# Reshaping a minibinder against a Bacillaceae VWA-like domain

The target was a VWA-like domain-containing protein from Bacillaceae.

Target sequence: MSWQRELLKIMQKNKNKKVALAIDTSNSQTDQSLIEKLRTFIKEMNPDTTLIQADFKIRDISNVTEEKALTYYKHGKSSYTDVLEWANEEEIDTLLYVTDLTGYIYDELTLKPFIYWLVPDQFKPKAPFGKVLNIT

Starting binder sequence: GEEEEEEELKEIFKEIFEEILDLDDEQFDEAFDALFELIEAIEESKKNGSFSSEIIRAYKKLERLARKYFPGDMSKILKKLFKIIKALQ

All structures and outcomes here were predicted by computation and judged at the binding interface; none was measured.

## The binder's first two helices

In round 1, Phe13 to Ala, Asp25 to Glu and Lys68 to Glu produced looser predicted binding than the starting binder. Asp25, early in helix 2, had formed a salt bridge with the target's Arg5; the longer Glu gave that up to pack against the target's Met1 and hydrogen-bond to its backbone. Position 13 in helix 1 only grazed the target either way, and position 68 in helix 3 stayed clear. The lost bridge was the likeliest cause, and the starting binder remained the working design.

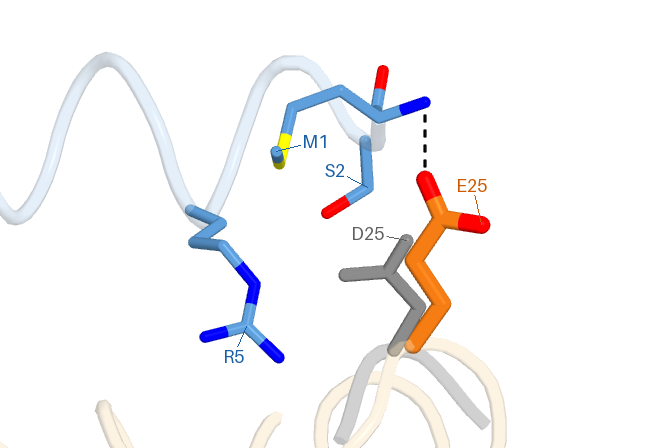
Binder Asp25 to Glu beside target Met1, Ser2 and Arg5, with the old side chain gray, the new one orange and target residues blue. Each close-up shows one of several predicted models, with close polar atoms joined by dashes; the text counts only contacts that most of the models share.

Taken together, round 2's swaps, Lys14 to Phe and Glu43 to His, appeared binding-neutral in the predictions. Either side chain at position 14, in helix 1, rested on the target's Met45. In helix 2, Glu43 had paired with the target's Lys43 but lay near the like-charged target Glu44; His hydrogen-bonded to that glutamate instead. Losing both an attraction and a repulsion may have evened out. Neither swap was kept.

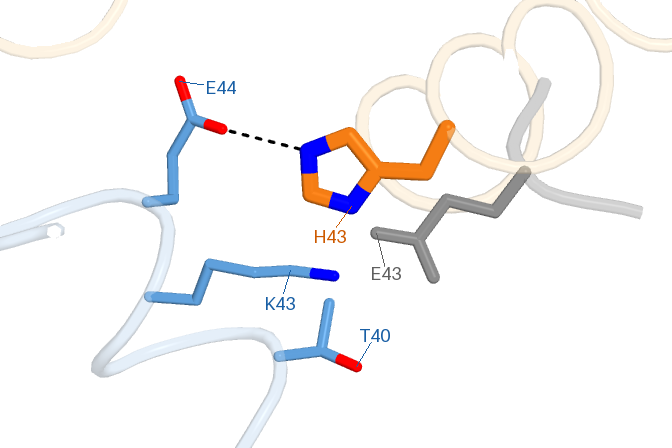
Binder Glu43 to His, with target Thr40, Lys43 and Glu44.

In round 3, Glu18 to Ala, Phe32 to Tyr and Asp33 to Glu were predicted to weaken binding and were dropped. Ala18, in helix 1, kept little of the glutamate's packing on the target's Gln12. In helix 2, Tyr32 lay against the target's Gln4 and Phe41 as Phe had, while Glu33 lost a marginal contact with the target's Lys37. Thinner packing or an awkwardly placed hydroxyl could each have been responsible.

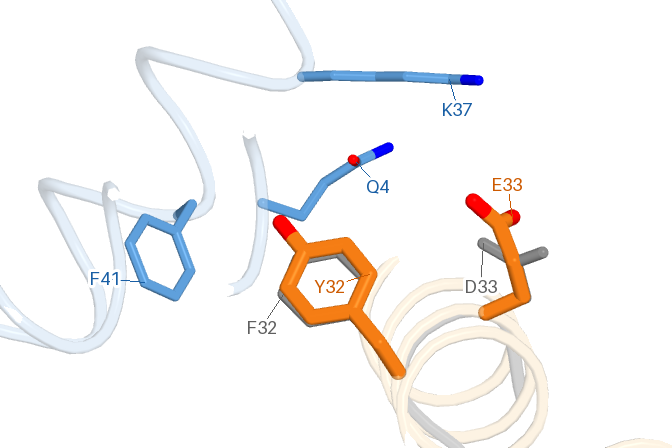
Binder Phe32 to Tyr and Asp33 to Glu, with target Gln4, Lys37 and Phe41.

Round 4's pair, Phe17 to Leu and Phe28 to Met, severely compromised predicted affinity and was discarded. From helix 1, Phe17 had covered the target's Leu8, Phe41 and Met45; from helix 2, Phe28 had covered the target's Gln4, Arg5 and Leu8. The variant could not be placed reliably on the target. Both replacements were hydrophobic, which suggested that the size or shape of at least one ring mattered.

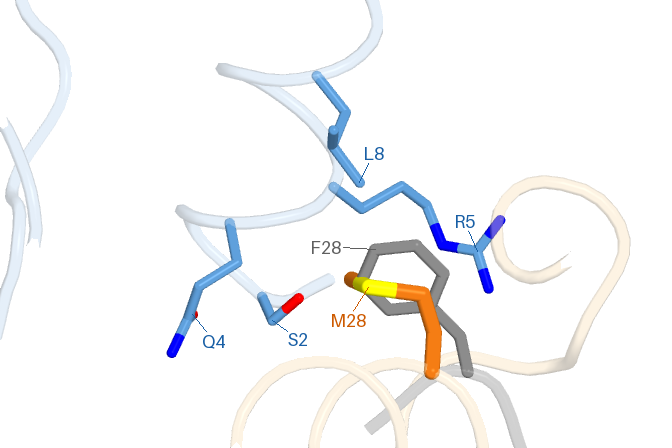
Binder Phe28 to Met, with target Ser2, Gln4, Arg5 and Leu8.

## Around the target's Glu44 and along binder helix 2

Introduced into the working design in round 5, Lys14 to Arg and Ile39 to Val boosted predicted binding. Arg14 kept the packing on the target's Met45 and added hydrogen bonds to the backbone of target Glu44 and Met45. These residues end a helix, where free carbonyls suit a guanidinium group. Val39, in helix 2, leaned on the target's Glu44 as Ile had, and binder Phe36 gained contact with the target's Phe41. Arginine offered the readier explanation, but the swaps were not separated, and both were carried forward.

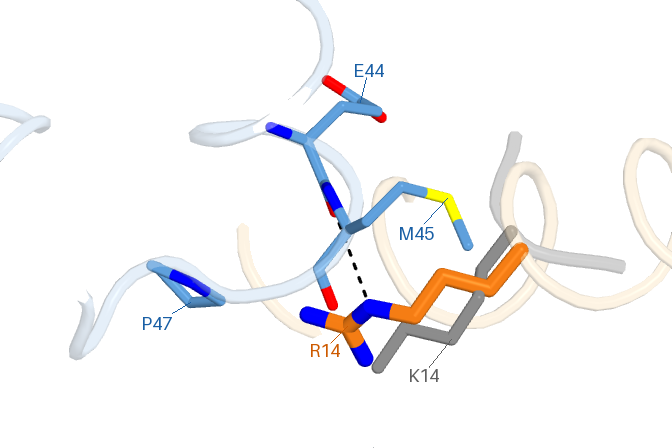
Binder Lys14 to Arg, with target Glu44, Met45 and Pro47.

The round 6 variant, with Asp25 to Glu, Lys46 to Arg and Lys47 to Arg, had far lower predicted affinity than the working design. Glu25 again traded the bridge to the target's Arg5 for packing on its Met1. Late in helix 2, position 46 had no lasting contact either way, and Arg47 lacked the lysine's bridge to the target's Glu67. The binder also lost Arg14's bond to target Glu44 and Phe36's contact with target Phe41. With losses so scattered, no single swap could be blamed, and none was kept.

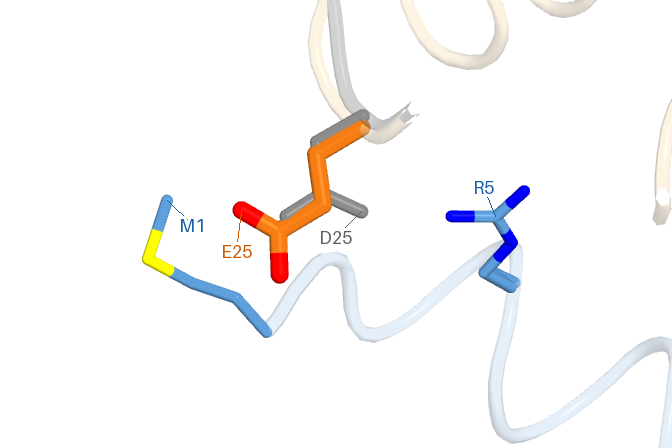
Binder Asp25 to Glu, with target Met1 and Arg5.

In round 7, Leu38 to Val produced much looser predicted binding than the working design and was rejected. This helix 2 leucine had made no persistent contact with the target, yet the variant had no dependable docking position. The contacts did not explain this. Valine is shorter and less comfortable in a helix, so it may have disturbed the binder's own fold.

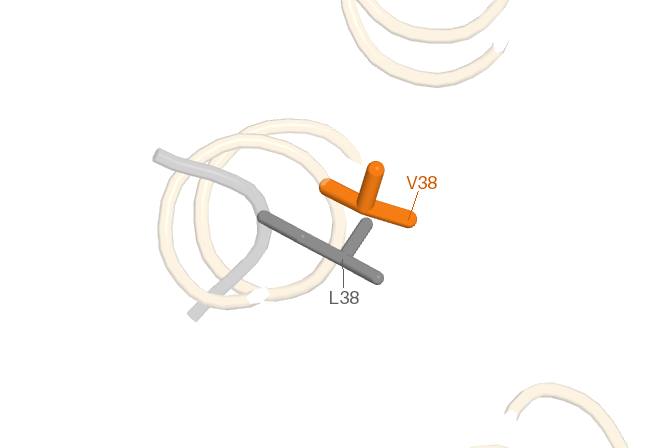
Binder Leu38 to Val, overlaid on the earlier design's pose, with no target residue near enough to draw.

Taken together, Phe36 to Met, Lys46 to Arg and Lys47 to Arg appeared to favor binding in the round 8 predictions. Midway along helix 2, Met36 kept the ring's packing on the target's Thr40 and Phe41 but not on its Lys37; a flexible chain may have fitted that surface more easily. Arg46 stayed off the target, and this time Arg47 preserved the bridge to target Glu67. The arginines were therefore tolerable in a design that retained Asp25, though credit for the gain could not be divided. All three joined the working design.

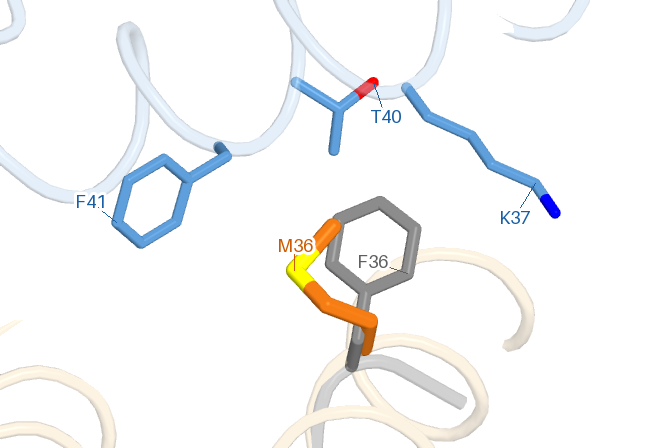
Binder Phe36 to Met, with target Lys37, Thr40 and Phe41.

## The patch at the target's Arg5 and Leu8

In round 9, Phe17 to Thr and Phe28 to Leu were predicted to weaken binding greatly and were set aside. Thr17 still touched the target's Leu8 and hydrogen-bonded to its Gln12, but no longer reached its Phe41 or Met45. Leu28 met the same target residues as the larger ring had. Elsewhere, the bonds from binder Arg14 to target Glu44 and from binder Asp24's backbone to target Arg5 disappeared. New polar contacts, including ones from Arg14 and Asp25, apparently could not make up for these losses.

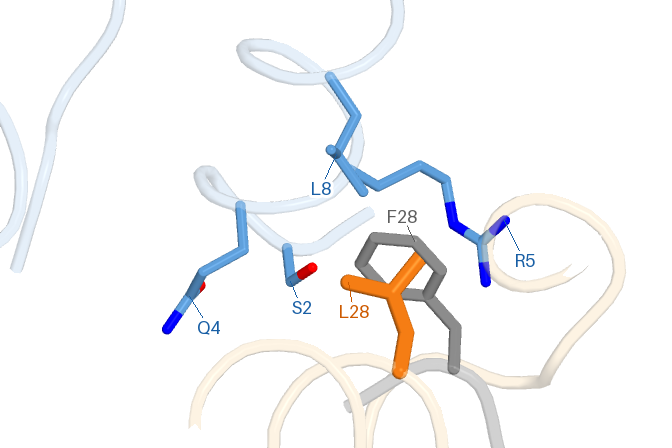
Binder Phe28 to Leu, with target Ser2, Gln4, Arg5 and Leu8.

Round 10's lone swap, Asp25 to Glu, compromised predicted affinity and was not adopted. Glu packed on the target's Met1 and hydrogen-bonded to the backbone of target Met1 and Ser2, but once more left Arg5 without its bridge. With the charge unchanged, the extra methylene seemed to carry the carboxylate away from its best partner. This supported the suspicion that the same swap had hurt in rounds 1 and 6.

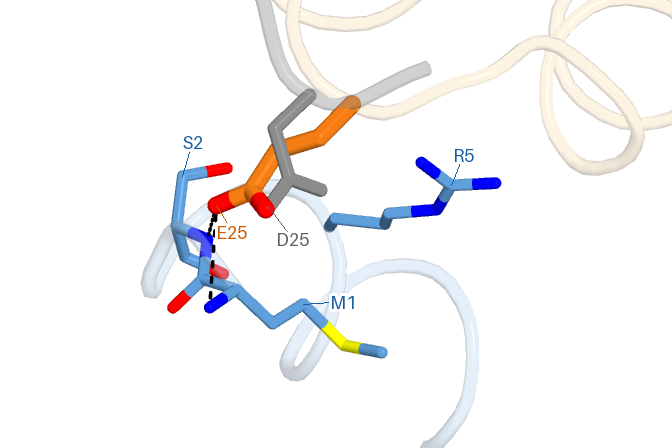
Binder Asp25 to Glu, with target Met1, Ser2 and Arg5.

Placed in the working design in round 11, Leu21 to Ile and Asp25 to Ile sharply impaired predicted binding. At the end of helix 1, Ile21 retained the leucine's packing on the target's Leu8 and Lys9 and its backbone bond to the target's Arg5. Ile25 lay on the target's Met1 and Ser2, with no charge to offer Arg5. The missing bridge fitted the earlier pattern, although the altered branching at position 21 may have contributed. Both swaps were dropped.

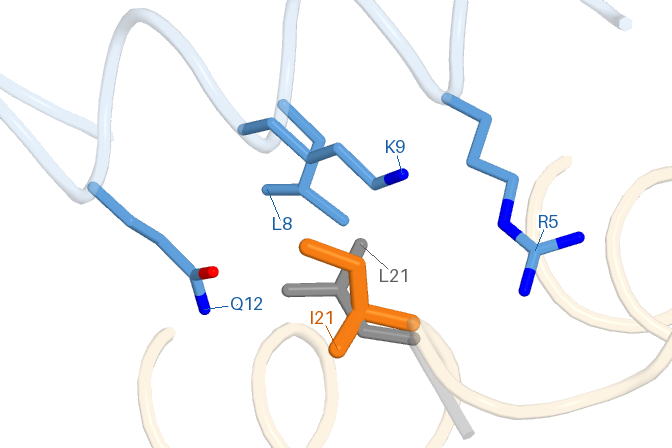
Binder Leu21 to Ile, with target Arg5, Leu8, Lys9 and Gln12.

The round 12 variant, Phe28 to Gly, had far lower predicted affinity than the working design and was discarded. The ring's packing on the target's Gln4, Arg5 and Leu8 shrank to a faint brush with Arg5, while binder Asp25 picked up contact with target Met1. Glycine probably left a hollow in the interface and may also have loosened helix 2.

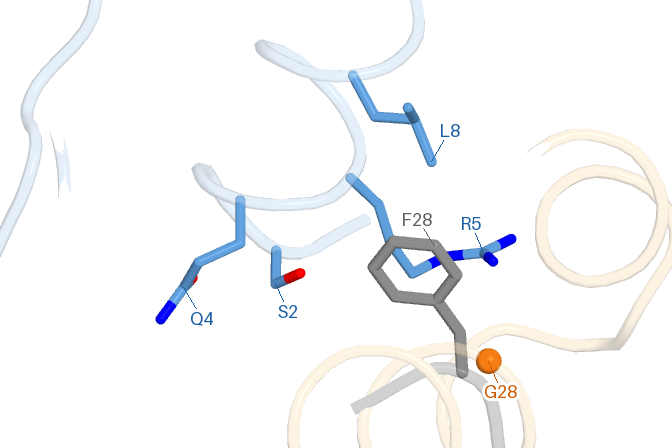
Binder Phe28 to Gly, with target Ser2, Gln4, Arg5 and Leu8.

In round 13, Arg14 to Lys, Phe28 to Tyr and Phe32 to Ile produced much looser predicted binding than the working design, which stood unchanged. The swaps removed the guanidinium bonded to the target's Glu44 backbone and altered both rings lying against its Gln4. No convincing bound arrangement emerged. Since the starting binder had docked with Lys14, the ring changes were the stronger suspects.

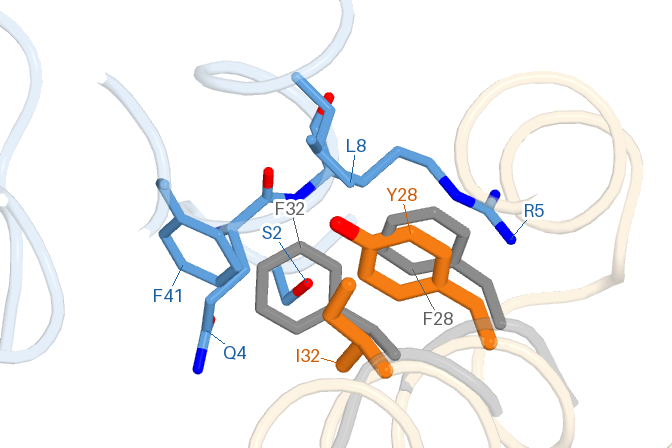
Binder Phe28 to Tyr and Phe32 to Ile, with target Ser2, Gln4, Arg5, Leu8 and Phe41.

## The binder's N-terminus, helix 1 and the neighboring helices

Taken on its own in round 14, Gly1 to Ser appeared to disfavor binding strongly in the predictions and was not kept. The binder's first residue, ahead of helix 1, had no regular contact with the target, yet the variant's placement became uncertain. Nothing in the contacts accounted for this, so I would draw no chemical rule from it.

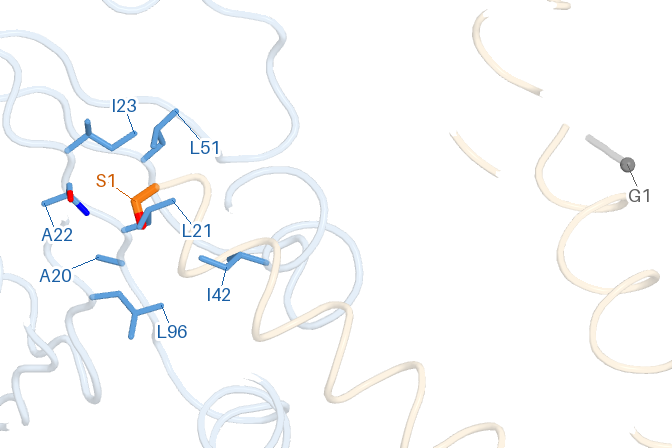
Binder Gly1 to Ser, overlaid on the earlier design's pose, with target Ala20, Leu21, Ala22, Ile23, Ile42, Leu51 and Leu96.

In round 15, Phe28 to Gln was predicted to weaken binding drastically and was rejected. A polar amide replaced the ring that had lain across the target's Gln4, Arg5 and Leu8, and no trustworthy complex was obtained. Together with the glycine result, this suggested that the site needed a broad, nonpolar face.

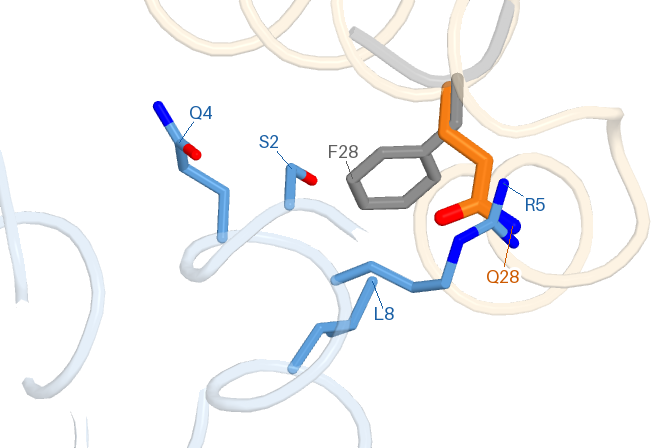
Binder Phe28 to Gln, overlaid on the earlier design's pose, with target Ser2, Gln4, Arg5 and Leu8.

Round 16's swap, Glu18 to Phe, badly compromised predicted affinity and was also dropped. Glu18 had only skimmed the target's Gln12 and Lys15, and the variant found no well-defined seat on the target. A bulky ring may have been ill suited to this polar rim, but such light contacts hardly explained so large a loss.

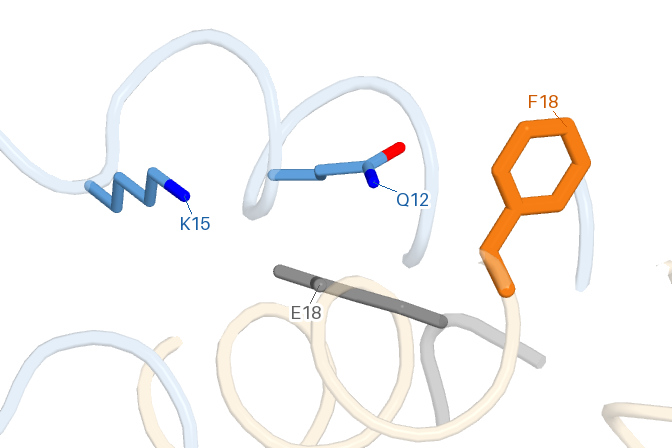
Binder Glu18 to Phe, overlaid on the earlier design's pose, with target Gln12 and Lys15.

Swapped into the working design in round 17, Lys10 to Ser boosted predicted binding and was carried forward. In helix 1, the lysine's salt bridge to the target's Glu44 became a hydrogen bond from serine. Binder Asp29 and Asp33 gained hydrogen bonds to target Gln4, Asp25 packed on target Met1, and Glu43 no longer crowded target Glu44, although Phe17 lost touch with target Met45. The shorter side chain may have let the whole binder settle more favorably.

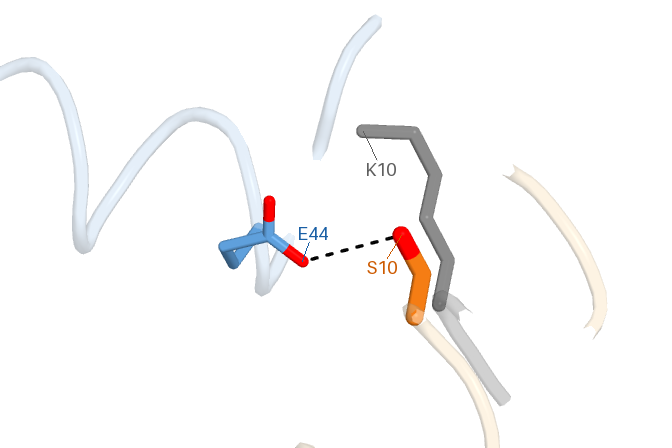
Binder Lys10 to Ser, with target Glu44.

The round 18 variant, with Glu3 to Lys, Arg47 to Lys and Arg67 to Lys, had a predicted affinity similar to the working design's and was not adopted. Positions 3 and 67, in helices 1 and 3, stayed away from the target. Lys47 still packed on the target's Glu67 but lost both the arginine's salt bridge to it and the unfavorable closeness to the target's Arg39. Those changes plausibly cancelled.

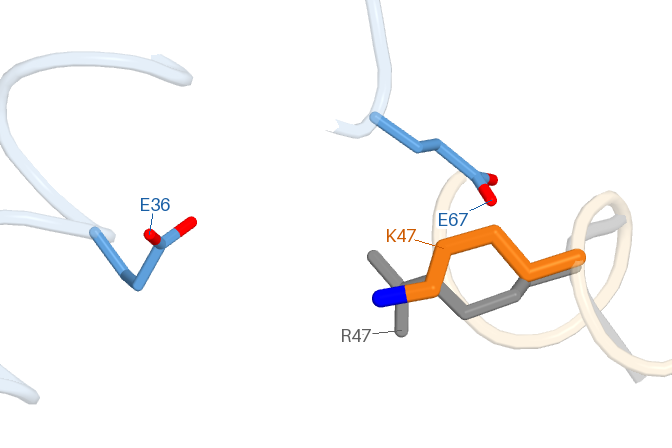
Binder Arg47 to Lys, with target Glu36 and Glu67.

## What the target wanted from a binder

The best design overall came from round 17. It carried Lys10 to Ser, Lys14 to Arg, Phe36 to Met, Ile39 to Val, Lys46 to Arg and Lys47 to Arg, and was predicted to bind far better than the starting binder, with a confidently modelled interface.

Final binder sequence: GEEEEEEELSEIFREIFEEILDLDDEQFDEAFDALMELVEAIEESRRNGSFSSEIIRAYKKLERLARKYFPGDMSKILKKLFKIIKALQ

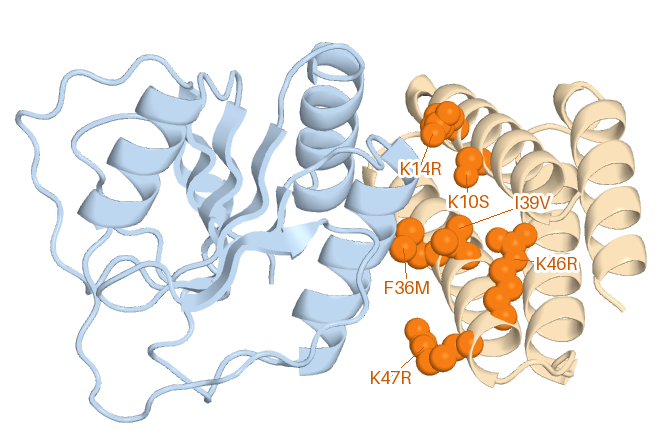
The whole final complex, with the target pale blue, the binder pale orange and side chains that differ from the start as orange spheres.

The predictions favored a hydrophobic center over the target's Leu8 and Phe41, supplied by binder Phe17, Leu21, Phe28 and Phe32, with Met36 alongside. The evidence was firmest for Phe28, where every replacement accompanied a large loss, and Gly and Gln each caused one alone. The other positions were changed only in combination.

At the target's Arg5, they favored the short acid Asp25, supported by backbone hydrogen bonds from binder Leu21, Leu23 and Asp24. Nearby, binder Asp29 and Asp33 offered polar partners to the target's Ser2, Gln4 and Lys37. Around the target's Glu44, the preferred arrangement was a small hydroxyl at binder position 10, an arginine at 14 reaching the backbone, and a compact hydrophobe at 39. Binder positions 43 and 47 faced mixed charges and seemed more forgiving.

The predictions argued against shrinking the central rings or making them polar, lengthening Asp25 or removing its charge, putting a bulky ring at binder position 18, and assuming that a residue off the interface, such as binder Leu38, was free to change.